User: Which surface of the target does this nanobody cover? The target is a bacterial Arm DNA-binding domain-containing protein.

Target sequence: MPKRTVPLTDIQVRNIKPQQKEIKLFDGGGLFLLVTPAGGKLWRLKYRFDGKDKKLSFGAYPEISLLAARQKRDEARA

Starting nanobody: QVQLVESGGGLVQAGDSLRLSCAASGRTSDIYTMAWFRQAPGKEREFVAAIRWRSGTTYYADSVRGRFTISKDNAKNTVNLRMNSLKSEDTAIYYCAANNVRYESEETPEELFEYWGQGTQVTVSS

Co-folded model of the target and the binder:
Amino acid sequence: MPKRTVPLTDIQVRNIKPQQKEIKLFDGGGLFLLVTPAGGKLWRLKYRFDGKDKKLSFGAYPEISLLAARQKRDEARA
Amino acid sequence: QVQLVESGGGLVQAGDSLRLSCAASGRTSDIYTMAWFRQAPGKEREFVAAIRWRSGTTYYADSVRGRFTISKDNAKNTVNLRMNSLKSEDTAIYYCAANNVRYESEETPEELFEYWGQGTQVTVSS
């Protein structure tokens, strides 16, 4: 798996179109955008706790901006 | 910045093989995926094949699976597309593309690709 992730740009988040199956776009630090086939763009944070993978939901783009999602990630990881 | 230069296009007959190459230069350390897309006249650009730069994992459109092979040469920062059993339907401008964003999907959405070559024409006559 990649050790380093190039951050997303606002243009990428805005322009990504839904596909037949879901897409995950990774911003780094466990933050990703889930693009659903129905057109939803949902911010999620993947992290490990007690040896298990866990996920938090931060809301939907565009109501939650890329910057805001990053702030939520940083707060949650602190 | 990443610059992409395609080569190897041309005119061939149905059933022939052809090899396209794409040389990447500039800041290539950030590349996550290299891909080939194609656009036939009057049609939308479509995905052909992709390769994850680090892992070497490959992905193919159903229309080319089993006939086309994407590969990379890390020493030369190049990606190749070997096209066997060419059909008239394969006639198109073939574009090399690169993206830096890590993603998980069975599809390869072109909107994620920031860097594009100028394209190389492949014409398959019957």

Reply: It covers the target's N-terminal loop around V6 and L8, a loop running from I16 to E22, and the strand from I23 to F26, mostly using CDR3. Numbering is sequential along each chain and follows no antibody scheme. All the structures and binding effects here are computed predictions, not laboratory measurements.

User: With the starting nanobody as the incumbent, what does Y32→K + E107→D do?

Reply: This candidate is predicted to destabilize the complex. In CDR1, Y32 has no steady partner, and K32 only grazes target K3 and R4, both positively charged like itself. In CDR3, E107 rests against target Q19 and hydrogen bonds to the backbone of target Q20 and K21. The shorter aspartate keeps the Q19 contact but loses those bonds. Binder Y103 also gains target L25, while binder V101 loses target L8. Neither edit can be blamed alone.

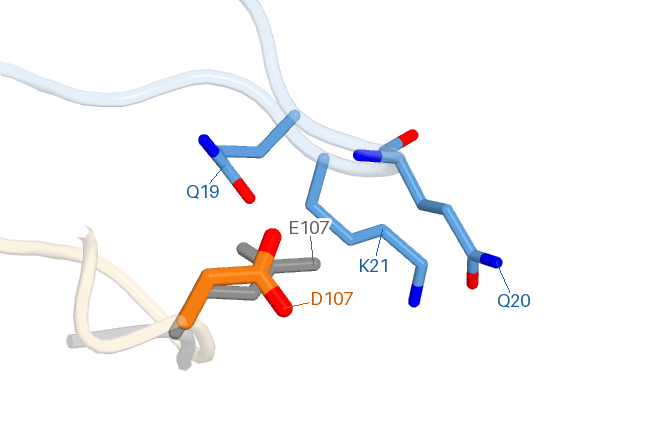
E107→D beside target Q19, Q20 and K21, with the old side chain gray, the new one orange and target residues blue. These views use one predicted model apiece and draw its polar contacts as dashes; a bond that most other predictions lack is treated as absent in the text.

User: What about E106→R + L112→F?

Reply: The pair is predicted to destabilize the complex severely. In the incumbent, E106 forms a salt bridge with target K21, and L112 lies against target I16 and L25. The candidate cannot be placed reliably on the target, so its contacts are unknown. Charge repulsion from the arginine and crowding by the phenyl ring are both plausible causes.

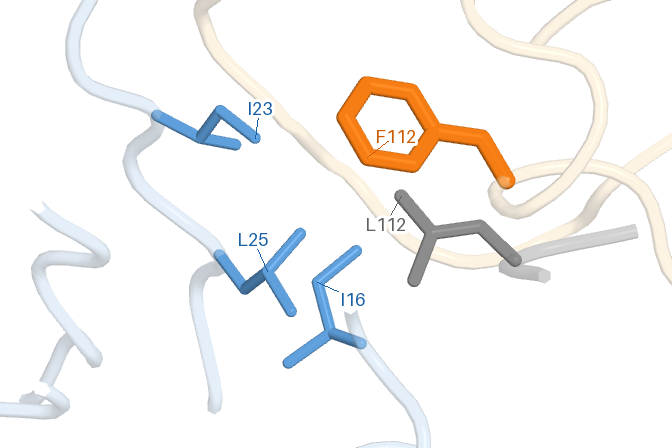
L112→F with target I16, I23 and L25.

User: How does V101→G fare?

Reply: It is predicted to destabilize the complex. The valine sits against target L8, whereas glycine merely brushes target V6, and binder L112 loses target L25. Removing the side chain probably sacrifices hydrophobic contact and loosens CDR3.

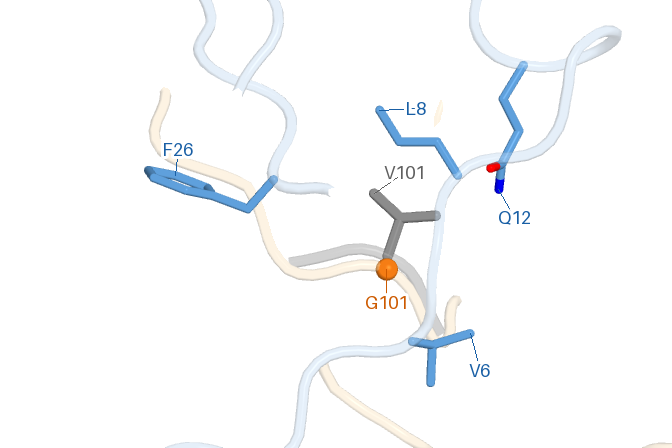
V101→G with target V6, L8, Q12 and F26.

User: And E111→W?

Reply: Predicted stability is about the same, so the incumbent stays. The glutamate touches target K17 and forms a salt bridge with it. Tryptophan spreads across target I16, K17, I23 and L25 and hydrogen bonds to the K17 backbone. However, the salt bridge goes and binder L112 loses target I16, so gains and losses may cancel.

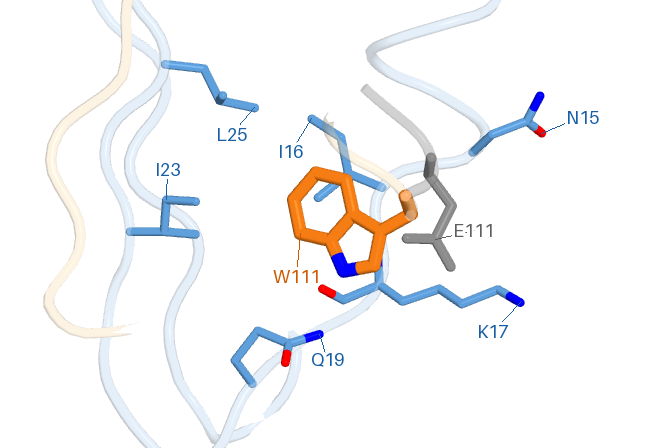
E111→W with target I16, K17, I23 and L25.

User: What happens with D30→L + S105→W?

Reply: A large destabilization is predicted. In the incumbent, D30 in CDR1 touches target V6, and S105 in CDR3 touches target I23. No dependable arrangement emerges for the candidate. Tryptophan may be too bulky beside the target strand, but its effect cannot be separated from the leucine's.

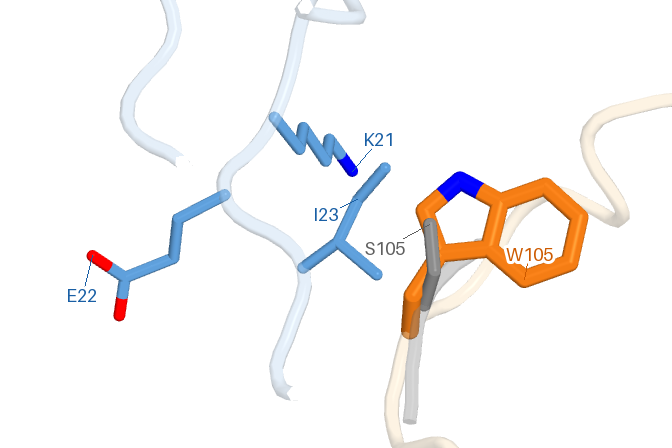
S105→W with target K21, E22 and I23.

User: What does R102→L do?

Reply: This edit is predicted to destabilize the complex. The arginine lies against target F26, and their backbones share a hydrogen bond. Leucine keeps both interactions and adds a contact with target P2, so the contacts do not explain the loss.

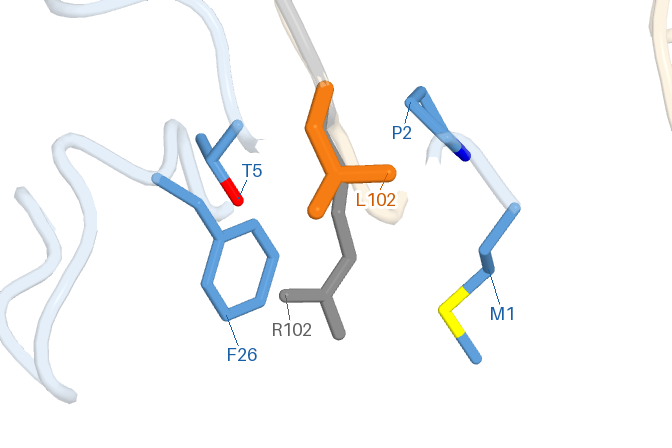
R102→L with target M1, P2, T5 and F26.

User: And S105→T?

Reply: Threonine is predicted to destabilize the complex. It keeps serine's contact with target I23 and adds a hydrogen bond to the backbone of target E22. Its branched side chain might strain the binder loop, though nothing in the contacts shows a penalty.

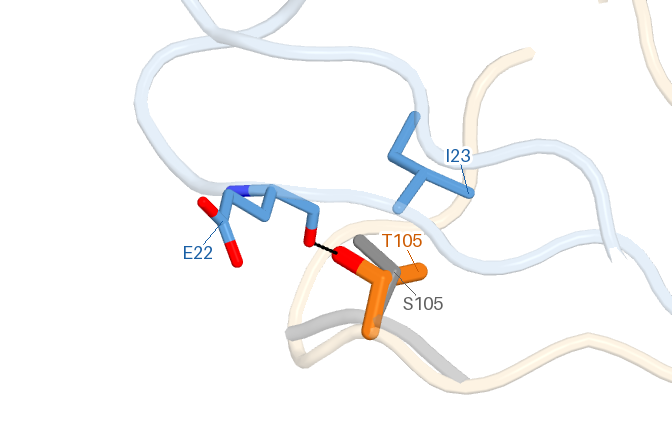
S105→T with target E22 and I23.

User: How does N100→A + E106→D compare?

Reply: The prediction is essentially unchanged, and neither edit is kept. Alanine touches target V6 as asparagine does. Aspartate loses glutamate's close packing against target K21 but retains the salt bridge, which suggests that charge matters more than length at binder position 106.

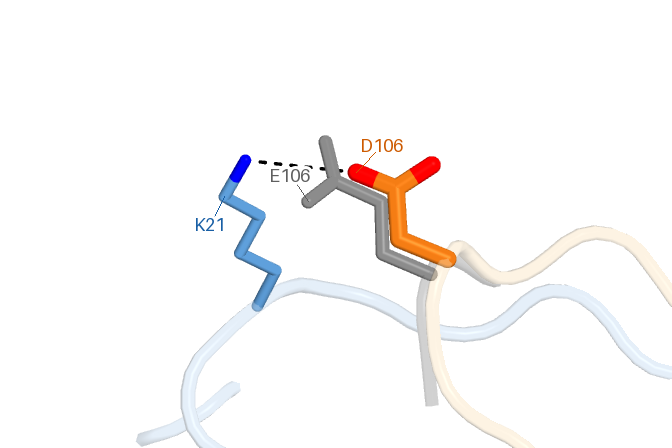
E106→D with target K21.

User: What about R102→G + E107→L?

Reply: Together they are predicted to destabilize the complex. Glycine preserves the backbone hydrogen bond with target F26 but has no side chain to lay against it. Leucine still touches target Q19, yet its nonpolar side chain cannot bond to the backbone of target Q20 and K21. A new salt bridge between binder E104 and target K24 apparently fails to compensate, and either edit could be responsible.

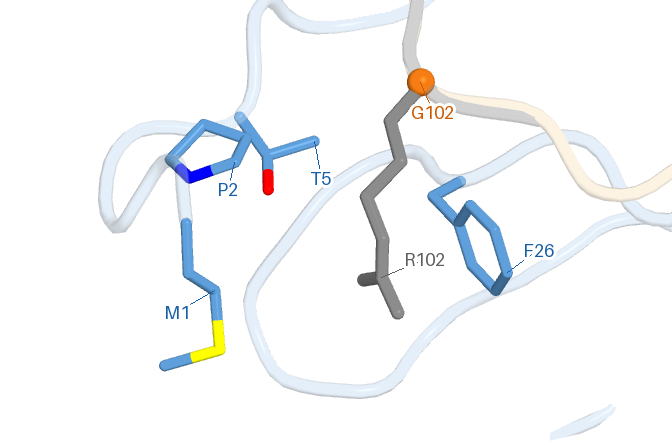
R102→G with target M1, P2, T5 and F26.

User: And R102→M?

Reply: It is predicted to leave stability about where it is, so the incumbent remains. Methionine keeps the packing and backbone bond with target F26, while binder R54 comes near the like-charged target R4. A positive charge thus seems dispensable at position 102. Given the leucine result, a long, flexible side chain may be what suits it.

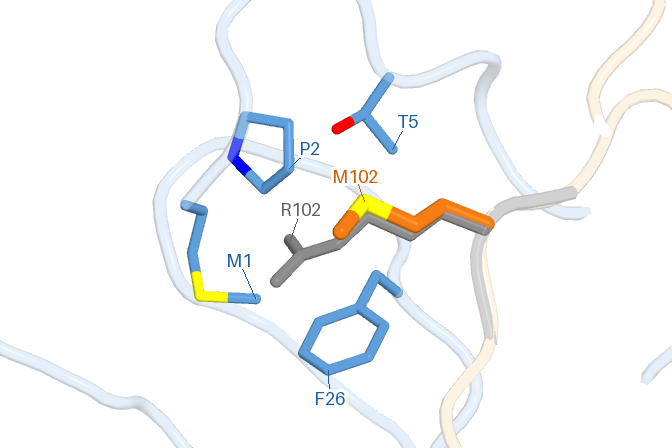
R102→M with target M1, P2, T5 and F26.

User: What comes of R102→L + E106→W?

Reply: This candidate is predicted to destabilize the complex greatly. Its position on the target is too uncertain to show what becomes of the contacts with target F26 and K21. Since R102→L alone costs less, replacing the salt-bridging glutamate with a bulky, neutral ring probably adds to the damage.

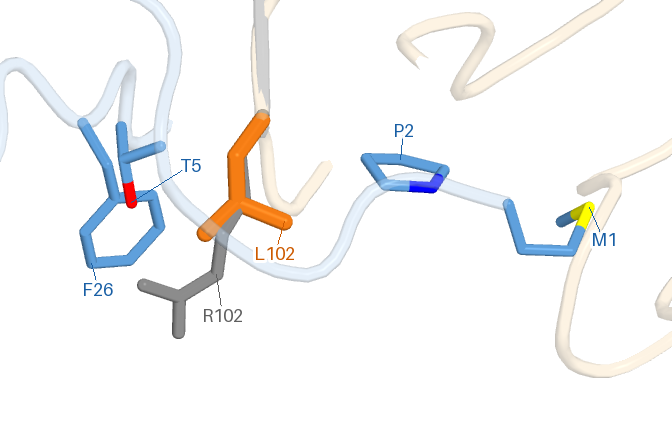
R102→L with target M1, P2, T5 and F26.

User: How about L112→Y?

Reply: On its own, it is predicted to destabilize the complex severely. The leucine nestles against target I16 and L25, while the tyrosine candidate has no reliable placement. Together with the earlier pair containing L112→F, this suggests that an aromatic ring fits poorly here.

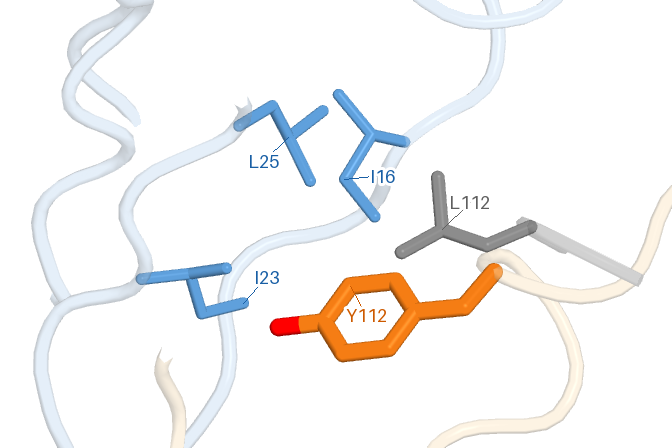
L112→Y with target I16, I23 and L25.

User: What does V101→I do?

Reply: It is predicted to stabilize the complex, and this candidate becomes the incumbent. Isoleucine keeps valine's contact with target L8 and also reaches Q12 in the target's helix. Glycine, valine and isoleucine rank in order of size, consistent with a hydrophobic side chain progressively filling the available space.

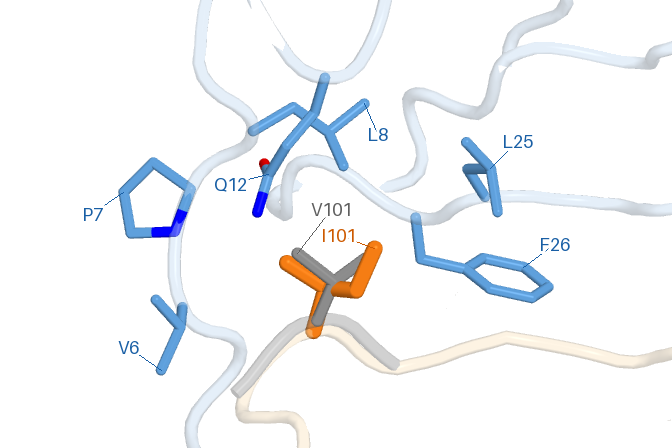
V101→I with target V6, L8, Q12 and nearby residues.

User: On that background, what about E107→D?

Reply: No clear change in stability is predicted, and the edit is dropped. Glutamate contacts target Q19 and Q20 and bonds to the backbone of target Q20 and K21, whereas aspartate only skims K21. Binder E104, E111 and L112 also lose their packing against target K24, K17 and I16, respectively. The contacts do not explain why these losses cost so little.

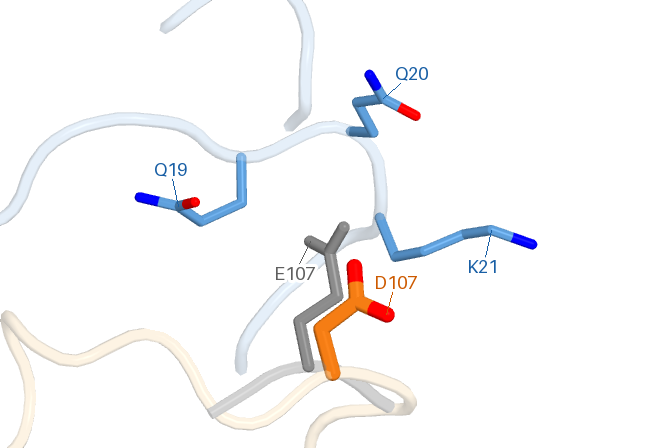
E107→D with target Q19, Q20 and K21.

User: And E111→Q?

Reply: Glutamine is predicted to stabilize the complex, so it joins V101→I in the incumbent. On this background the glutamate simply rests against target K17, without a salt bridge. Glutamine keeps that contact, adds target I16 and hydrogen bonds to the K17 backbone. Its amide can donate a hydrogen bond, which a carboxylate cannot, and that may help. Tryptophan also bonds to this backbone with no net gain, perhaps because its bulk displaces binder L112.

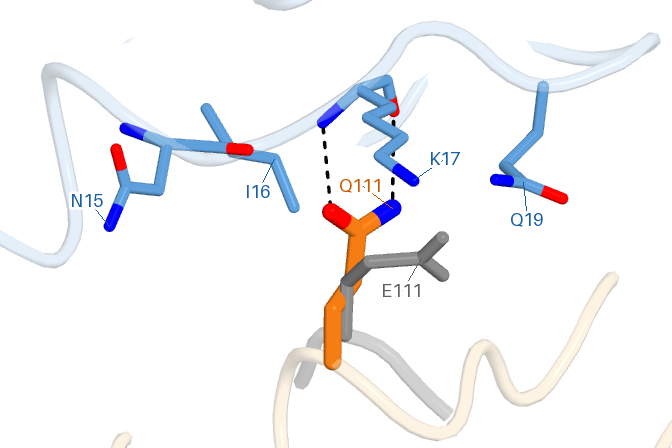
E111→Q with target N15, I16, K17 and Q19.

User: How does N100→L + E107→G fare?

Reply: The pair is predicted to stabilize the complex, and both edits are carried forward. Leucine takes over asparagine's contact with target V6, a reasonable match of two hydrophobic side chains. Glycine gives up the packing and backbone bonds with target Q20 and K21, and binder P109 loses target Q19. The gain could come from the leucine or from a more relaxed loop, but neither edit is tested alone.

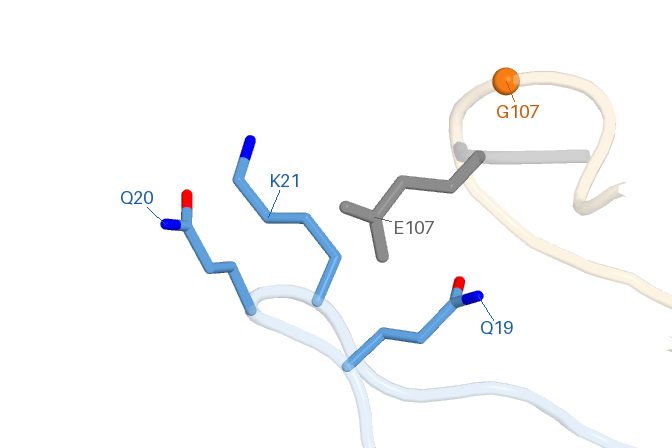
E107→G with target Q19, Q20 and K21.

User: Which design is best overall?

Reply: It carries N100→L + V101→I + E107→G + E111→Q, which together are predicted to stabilize the complex greatly relative to the start. Its interface is modelled with confidence.

Final nanobody: QVQLVESGGGLVQAGDSLRLSCAASGRTSDIYTMAWFRQAPGKEREFVAAIRWRSGTTYYADSVRGRFTISKDNAKNTVNLRMNSLKSEDTAIYYCAANLIRYESEGTPEQLFEYWGQGTQVTVSS

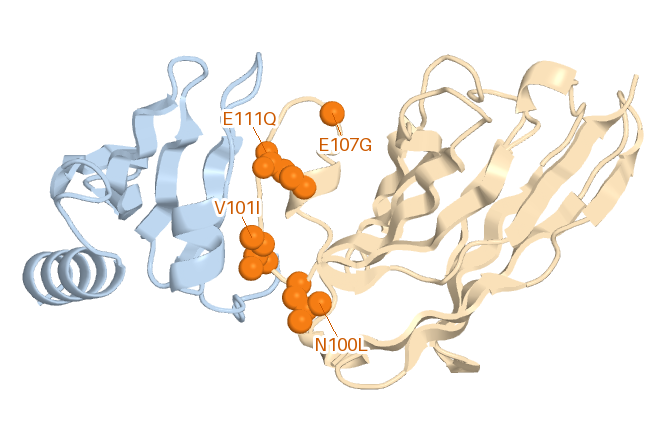
The whole final complex, with the target pale blue, the binder pale orange and side chains that differ from the start as orange spheres.

User: What does this target want from a binder?

Reply: The predictions favor a CDR3 that runs along the target strand, with the backbones of binder positions 102 and 104 bonded to target F26 and K24. Arginine or methionine suits 102, and binder E104 adds a salt bridge to target K24 in the final design. Serine is preferred at 105, beside target I23, and an acidic residue at 106, facing target K21.

They also favor hydrophobic cover for target V6 and L8, with isoleucine at 101 and possibly leucine at 100, alongside D30 from CDR1. Glutamine at 111 suits target I16 and the K17 backbone. The contacts at 107 appear expendable, at least when 100 is leucine.

The predictions argue against glycine at 101, leucine at 102, threonine at 105 and especially tyrosine at 112, even though L112 is not among the final design's steady contacts. On the weaker evidence of paired edits, they also disfavor glycine at 102, tryptophan at 105, arginine or tryptophan at 106, and phenylalanine at 112.